Shaping a minibinder against a Nonomuraea acyl-CoA thioesterase

The surface this binder covers, on an acyl-CoA thioesterase from Nonomuraea, has three parts: a strand whose backbone is open for pairing, a helix mixing greasy and acidic side chains, and a flanking loop.

Target sequence: MVRFADIDSLGHVNNVRFLDYLEDARFEMFHLDPHRAGDGPFSSLVVAKHEIEYRRPLDFRAEPVRVETWVTEIRAVRFTLEHQILDDHDLYVTARSVIVAYDVKRGAPRRLNEDELAYLKRFAE

Starting minibinder, 67 residues: GEKKIRVTMTVKFKTDGRERPMTFTFEAESIEEANRITASIVRAVIASHRSGTRVIQENEFEPVDDE

Modelled complex:
Amino acid sequence: MVRFADIDSLGHVNNVRFLDYLEDARFEMFHLDPHRAGDGPFSSLVVAKHEIEYRRPLDFRAEPVRVETWVTEIRAVRFTLEHQILDDHDLYVTARSVIVAYDVKRGAPRRLNEDELAYLKRFAE
Amino acid sequence: GEKKIRVTMTVKFKTDGRERPMTFTFEAESIEEANRITASIVRAVIASHRSGTRVIQENEFEPVDDE
């Protein structure tokens, strides 16, 4: 998935905008939007961990950047996403997110179901 | 229904070669609210940074029972 990056008032894409692009990528893939309930094809997911590294500033330009997202680890109750924001020449942002499936009635982690596992495997390395 | 959730969120970020850990604890009425609040906090932390930083967010969730 490729998206054009926004430009802040200083002529660089600000770091909050990169976070927005990572959140949009997760929403498009999993309906995991922190500003909406995670109620798409996956029931109730929480973010246990984000690691984000802003490696290189992105200047305003006409050419798009790509957001690449994939699954690197699948466990019984959790999975890990990796993200990169890049173009053919440079890597601007790397990120890793640990996502946990949650049972809202028990208030505890739950197992990923067969449909969720099958979906995650489509995006695994 | 859903149980209240106590969230303990740790954010570590590096600005100007220094690491600045912060911890936030709050209760949310739902998992959706917990996700919204943690996202808002990390956005505010990032918005106060210059470029070239590294951010690590870790969240722990505990149900708030029997109250």

The binder's third strand pairs with the target's strand from Ala48 to Tyr54. Its helix meets target Asn15, Val16, Asp20 and Glu23, and residues near its two ends reach target Val104 to Gly107.

Every structure and verdict here is a model's prediction, and none comes from an experiment. In each round, one or more swaps are made in the reference, meaning the best design so far, and they stay only if predicted binding improves.

Round 1. Binder Val55, in the third strand, makes a backbone hydrogen bond with target Ile52. Is Val55 to Met predicted to be better, worse or a tie? Result: a tie, so valine stays. Methionine keeps the bond and adds side-chain contact with target Ile52, but that extra touch apparently counts for little.

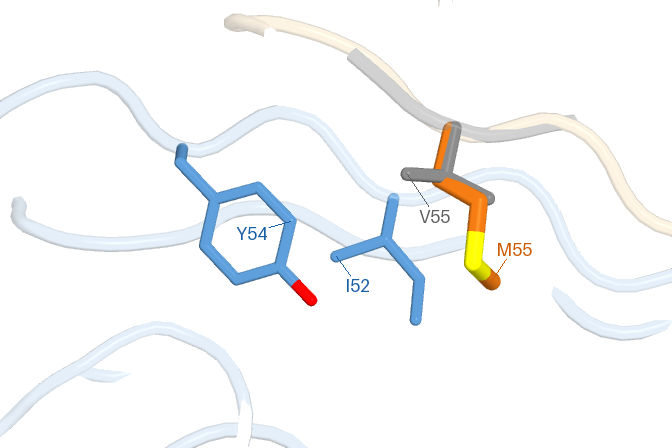
Binder Val55 to Met beside target Ile52 and Tyr54, with the old side chain gray, the new one orange and target residues blue. Here and below, any dashes link polar atoms that lie close in one sampled model; some don't hold up in repeat predictions, and the text doesn't count them.

Round 2. Take the same valine, paired with target Ile52. Would Val55 to Ala be a gain or a loss for predicted binding? Result: a loss. The binder can no longer be placed reliably on the target. Alanine is smaller than valine or methionine and less inclined to form a strand, so it may support the pairing poorly.

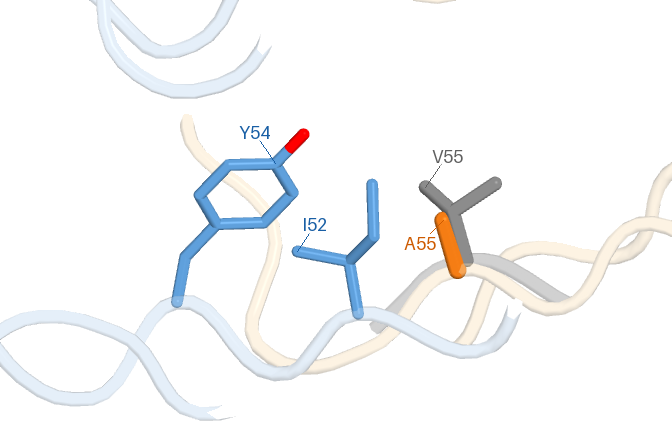
Binder Val55 to Ala, with target Ile52 and Tyr54.

Round 3. Further along the strand, binder Asn59 pairs with target Ala48 and hydrogen-bonds to the backbone of target Val47. Does Asn59 to Val help or hurt predicted binding? Result: it hurts badly, and no dependable bound arrangement emerges. Valine suits strands, but its side chain cannot hydrogen-bond, which suggests that the asparagine amide helps hold the two strands in register.

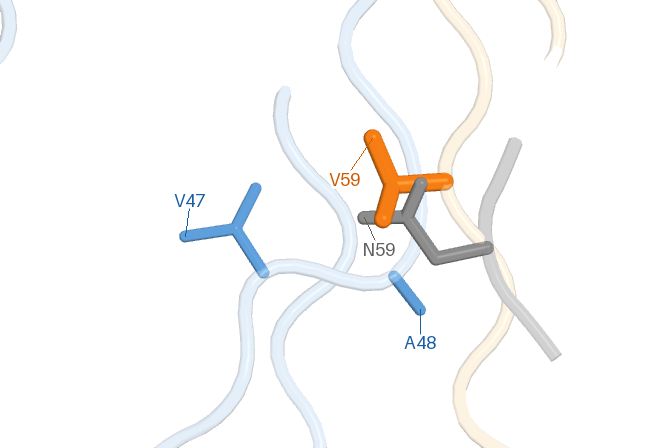
Binder Asn59 to Val, with target Val47 and Ala48.

Round 4. Ala39, on the binder's helix, only grazes target Glu23. Going by the prediction, would we regret ordering Ala39 to Phe? Result: no, modelled binding improves, and this becomes the reference. The ring lies against target Leu19 and Glu23, probably filling space that alanine leaves empty. The gain comes even though binder Arg43 loses its salt bridge to target Glu23.

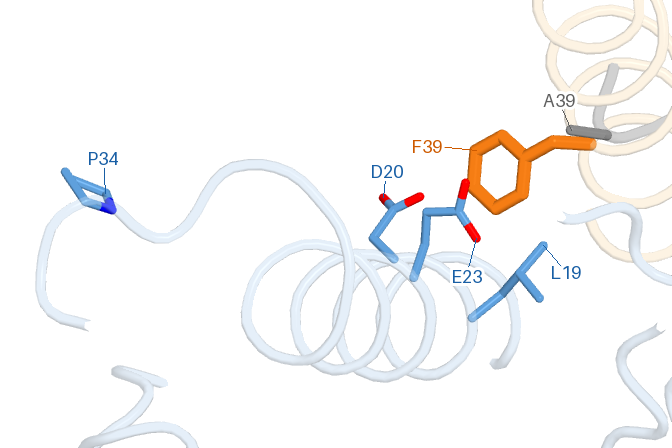
Binder Ala39 to Phe among target Leu19, Asp20, Glu23 and Pro34.

Round 5. Binder Val42, on the helix, scarcely reaches target Leu19, while binder Gln57 pairs with and rests against target His50. How should we tag the prediction for Val42 to Leu with Gln57 to Ser: better, worse or tie? Result: better, and both swaps carry forward. Leucine contacts target Leu19 and His50, while serine keeps just the backbone bond. Fuller hydrophobic packing is a plausible reason, though neither swap can be credited separately.

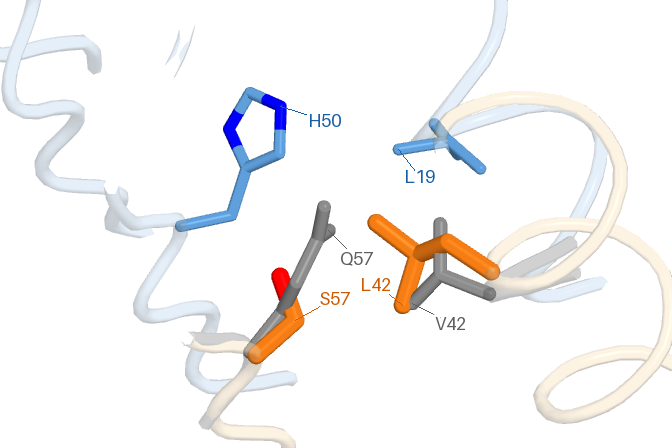
Binder Val42 to Leu and Gln57 to Ser, with target Leu19 and His50.

Round 6. Binder Ile5, in the first strand, touches target Tyr102, and binder Arg54, in the third, forms a salt bridge with target Glu51. Would Ile5 to Met with Arg54 to Met be a predicted gain or loss? Result: a loss. Binder Met5 still touches the tyrosine, but Met54 merely brushes the target's strand, and binder Asn59 loses its bond to target Val47. Removing the charge pair may contribute.

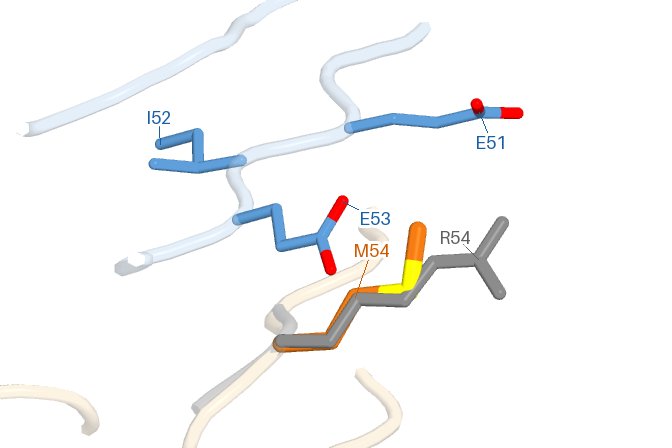
Binder Arg54 to Met opposite target Glu51, Ile52 and Glu53.

Round 7. Binder Phe39 lies against target Leu19 and Glu23. Does Phe39 to His help or hurt in the model? Result: neither, and phenylalanine stays. Histidine covers the same residues and adds a hydrogen bond to target Glu23. Since the rings fare alike, filling this space seems to matter more than the ring's polarity.

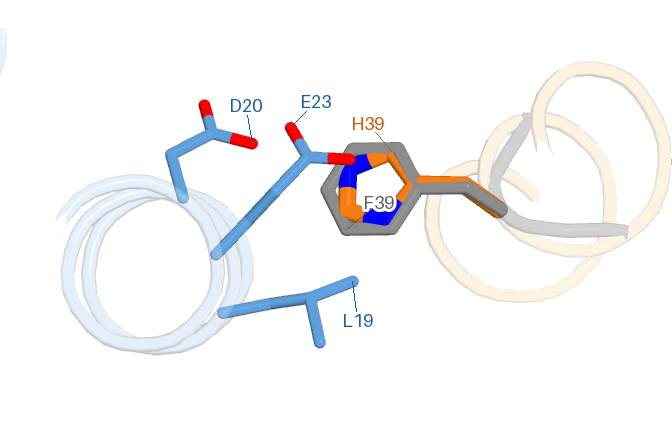
Binder Phe39 to His, with target Leu19, Asp20 and Glu23.

Round 8. Binder Lys3 makes a backbone bond with target Val104 and touches Arg106. On the binder's helix, Ile46 nestles against target Asn15, Val16 and Leu19. Should we expect to regret Lys3 to Asp with Ile46 to Lys? Result: probably, as predicted binding gets far worse. Aspartate only skims the target's loop, and lysine finds no lasting partner. A charge likely suits the greasy patch poorly, although the loosened loop could also be responsible.

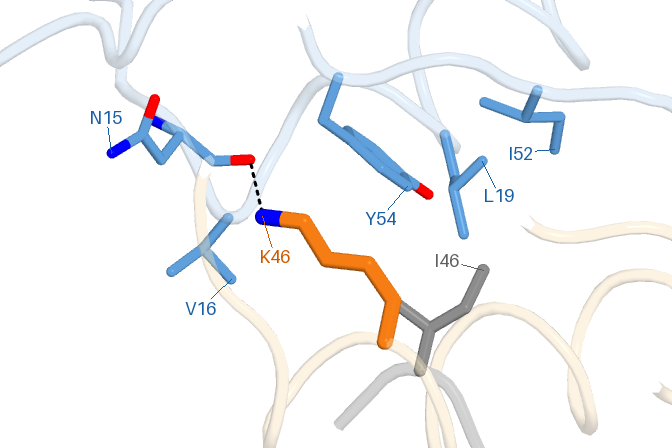
Binder Ile46 to Lys, with target Asn15, Val16, Leu19, Ile52 and Tyr54.

Round 9. Binder Ile46 sits on that same patch of target helix, and binder Thr53 pairs with target Tyr54. Is Ile46 to Tyr with Thr53 to Leu computed to be better, worse or a tie? Result: worse, by a wide margin. Leucine preserves the pairing. The new tyrosine touches target Leu19 and Tyr54 but leaves Asn15 and Val16, and binder Glu2 and Lys3 lose contacts with the target's loop. The ring may be too bulky, though the swaps are not separated here.

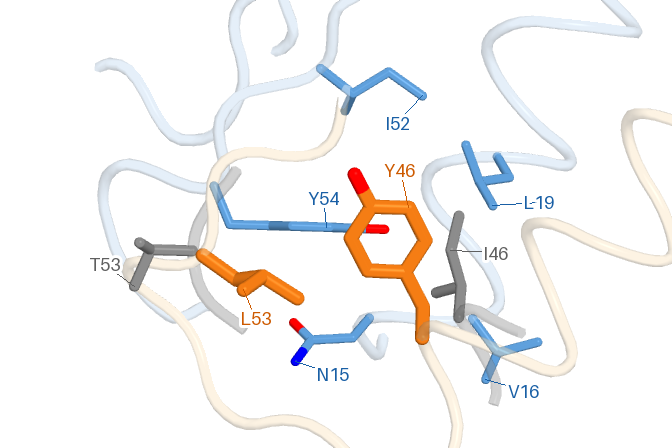
Binder Ile46 to Tyr and Thr53 to Leu, with target Asn15, Val16, Leu19, Ile52 and Tyr54.

Round 10. Binder Glu2 touches target Val104, and binder Arg54 bridges to target Glu51. Would reversing both charges, Glu2 to Lys and Arg54 to Asp, be a gain or a loss for modelled binding? Result: a loss. Lysine makes no stable contact. Aspartate bonds to the backbone of target Tyr54, but gives up the salt bridge and sits near target Glu53, where repulsion is a likely cost.

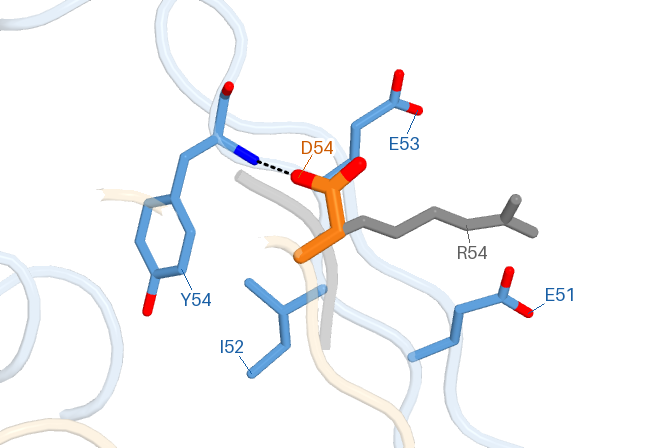
Binder Arg54 to Asp opposite target Glu51, Ile52, Glu53 and Tyr54.

Round 11. Binder Glu58, in the third strand, lies along target Lys49 and forms a salt bridge with it. Does Glu58 to Met help or hurt predicted binding? Result: it hurts greatly. Methionine still touches the lysine but cannot pair with its charge, and binder Lys3 and Ile5 lose contacts around the target's loop. A greasy side chain may be a poor substitute for a polar one beside this charge.

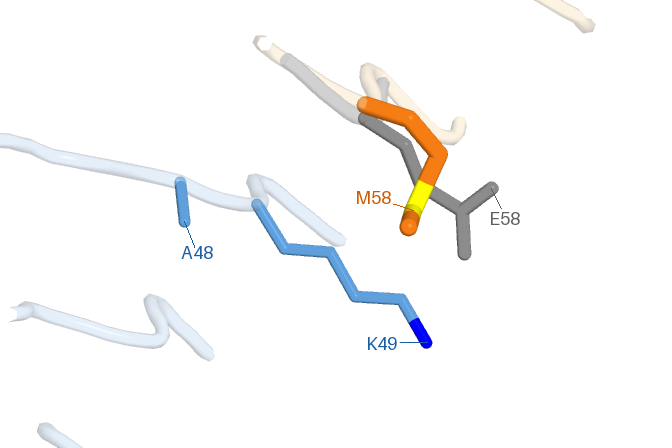
Binder Glu58 to Met, with target Ala48 and Lys49.

Round 12. Binder Ile56 rests on target Glu51, and binder Ser57 pairs with target His50. Would the prediction make us regret Ile56 to His with Ser57 to Gly? Result: probably, since computed binding is much worse. Both local contacts survive, so they do not explain the drop. Glycine's flexibility and the loss of a branched side chain may unsettle the strand. Elsewhere, binder Leu42 parts from target Leu19.

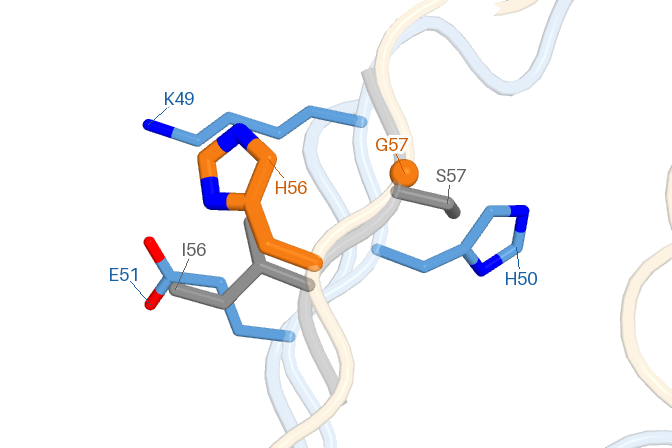
Binder Ile56 to His and Ser57 to Gly, with target Lys49, His50 and Glu51.

Round 13. Arg50, in a binder loop, hardly meets target Ser9 and Asn15, while binder Glu58 bridges to target Lys49. Which tag does the model give Arg50 to Gln with Glu58 to Asn: better, worse or tie? Result: a tie, so neither is kept. Glutamine hydrogen-bonds with target Asn15, and asparagine touches target Lys49 without a salt bridge. The bridge is therefore not always required: a polar residue may suffice at 58, or the glutamine may compensate.

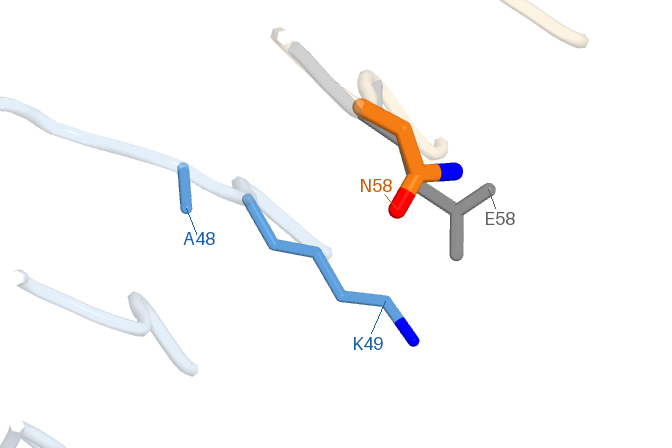
Binder Glu58 to Asn, with target Ala48 and Lys49.

Round 14. Binder Leu42 fits against target Leu19 and His50. Would Leu42 to Met be a gain or a loss for predicted binding? Result: a loss. Methionine keeps those partners and also reaches target Ile52, yet binder Lys3 loses its hold on target Val104 and Arg106. The local contacts offer no clear explanation, though the longer, more flexible chain may seat the helix differently.

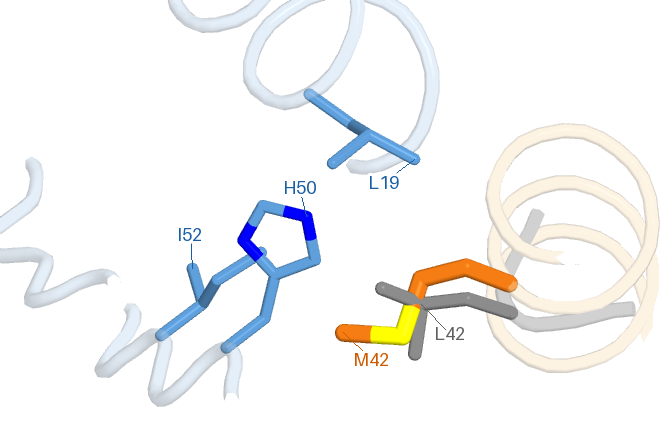
Binder Leu42 to Met among target Leu19, His50 and Ile52.

Round 15. Glu32, early in the binder's helix, has no consistent partner in the reference, and binder Gly52, in a loop, only brushes target Asn15 and Tyr54. Does Glu32 to Phe with Gly52 to Val help or hurt modelled binding? Result: it helps, and both join the reference. Phenylalanine covers target Ser43, Ser44 and Val104. Valine leans on target Tyr54 and bonds through its backbone to target Asn15. Either or both may help by burying underused surface.

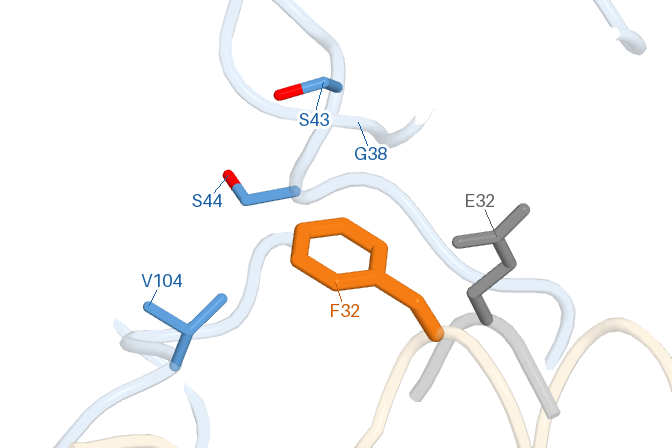
Binder Glu32 to Phe, with target Gly38, Ser43, Ser44 and Val104.

Round 16. Binder Ile46 still contacts target Asn15, Val16 and Leu19. Is Ile46 to Trp an order we would expect to regret? Result: probably, because predicted binding gets worse. Tryptophan touches target Leu19, Ile52 and Tyr54 but, like tyrosine, abandons Asn15 and Val16. Binder Lys3 also loses its loop contacts. This lone swap strengthens the inference that a large ring fits here less well than isoleucine.

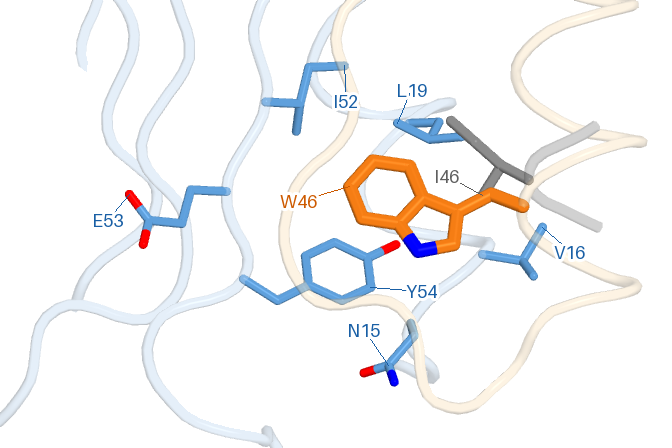
Binder Ile46 to Trp, with target Asn15, Val16, Leu19, Ile52 and Tyr54.

Round 17. Binder Ser57 pairs with the backbone of target His50. Is the prediction for Ser57 to Thr better, worse or a tie? Result: a tie, and serine stays. Threonine retains the pairing and adds a side-chain hydrogen bond to the same backbone. Such a bond may do little more than replace one with water.

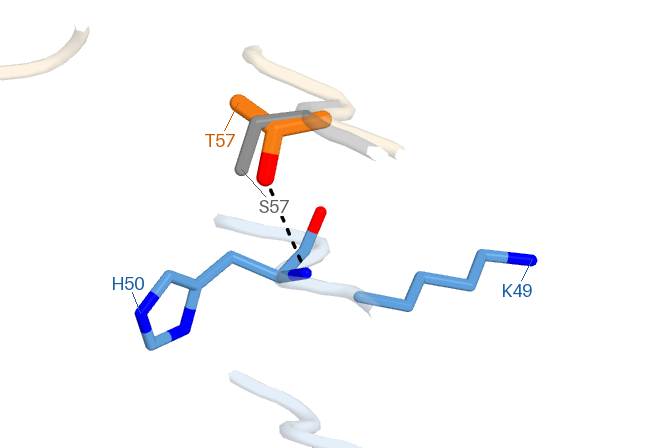
Binder Ser57 to Thr, with target Lys49 and His50.

Round 18. Binder Thr53 meets target Tyr54 backbone to backbone. Would Thr53 to Phe be a gain or a loss for computed binding? Result: neither one, so the reference stands. Phenylalanine keeps the bond and adds no packing of its own, suggesting that this position works through its backbone. That also makes Ile46 to Tyr the likelier culprit in round 9.

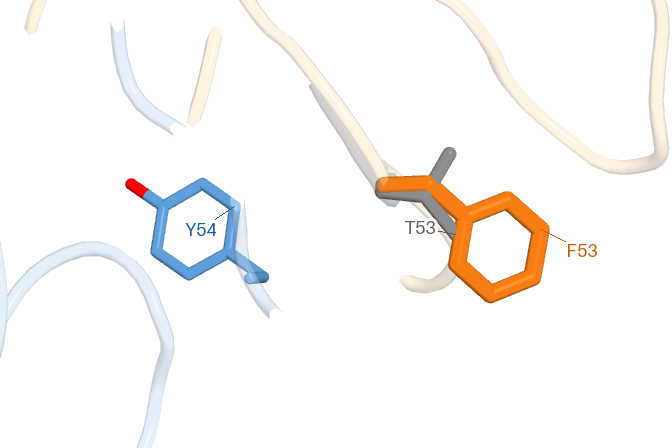
Binder Thr53 to Phe beside target Tyr54.

The best design overall is the reference from round 15, carrying Glu32 to Phe, Ala39 to Phe, Val42 to Leu, Gly52 to Val and Gln57 to Ser. It is predicted to bind far better than the start, and its interface is modelled with confidence.

Final sequence: GEKKIRVTMTVKFKTDGRERPMTFTFEAESIFEANRITFSILRAVIASHRSVTRVISENEFEPVDDE

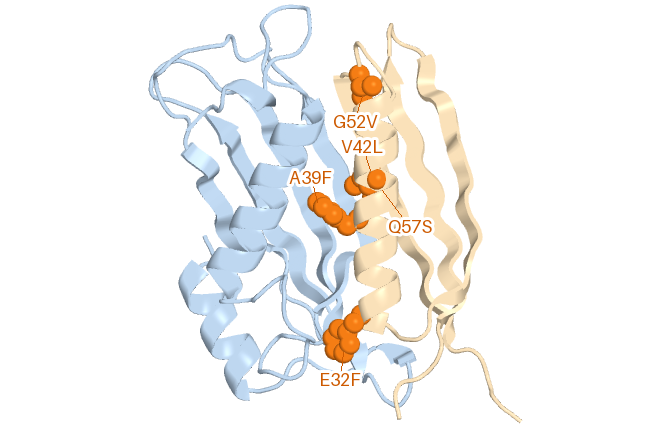
The whole final complex, with the target pale blue, the binder pale orange and side chains that differ from the start as orange spheres.

So what does this target want from a binder? The predictions favor a firm strand paired along target Ala48 to Tyr54 through binder positions 53, 55, 57 and 59. Position 53 accepts threonine or phenylalanine, 55 valine or methionine, and 57 serine or threonine, while 59 favors asparagine, with its bond to the target's backbone. Between them, Arg54 and Glu58 complement the charges of target Glu51 and Lys49.

On the binder's helix, the predictions favor close packing around target Leu19: a ring at 39, leucine at 42 and isoleucine at 46, with binder Arg43 bridging to target Asp20. Binder Phe32 and Val52, supported only as a pair, extend the covered surface.

The predictions argue against alanine at 55, valine at 59, methionine at 42 or 58, and a large ring at 46. Less certainly, because the evidence comes from paired swaps, they disfavor lysine at 46, aspartate or methionine at 54, and glycine at 57. Many of the designs predicted to bind less well also loosen binder Lys3 from the target's loop, so a new local contact is best judged alongside what happens across the rest of the interface.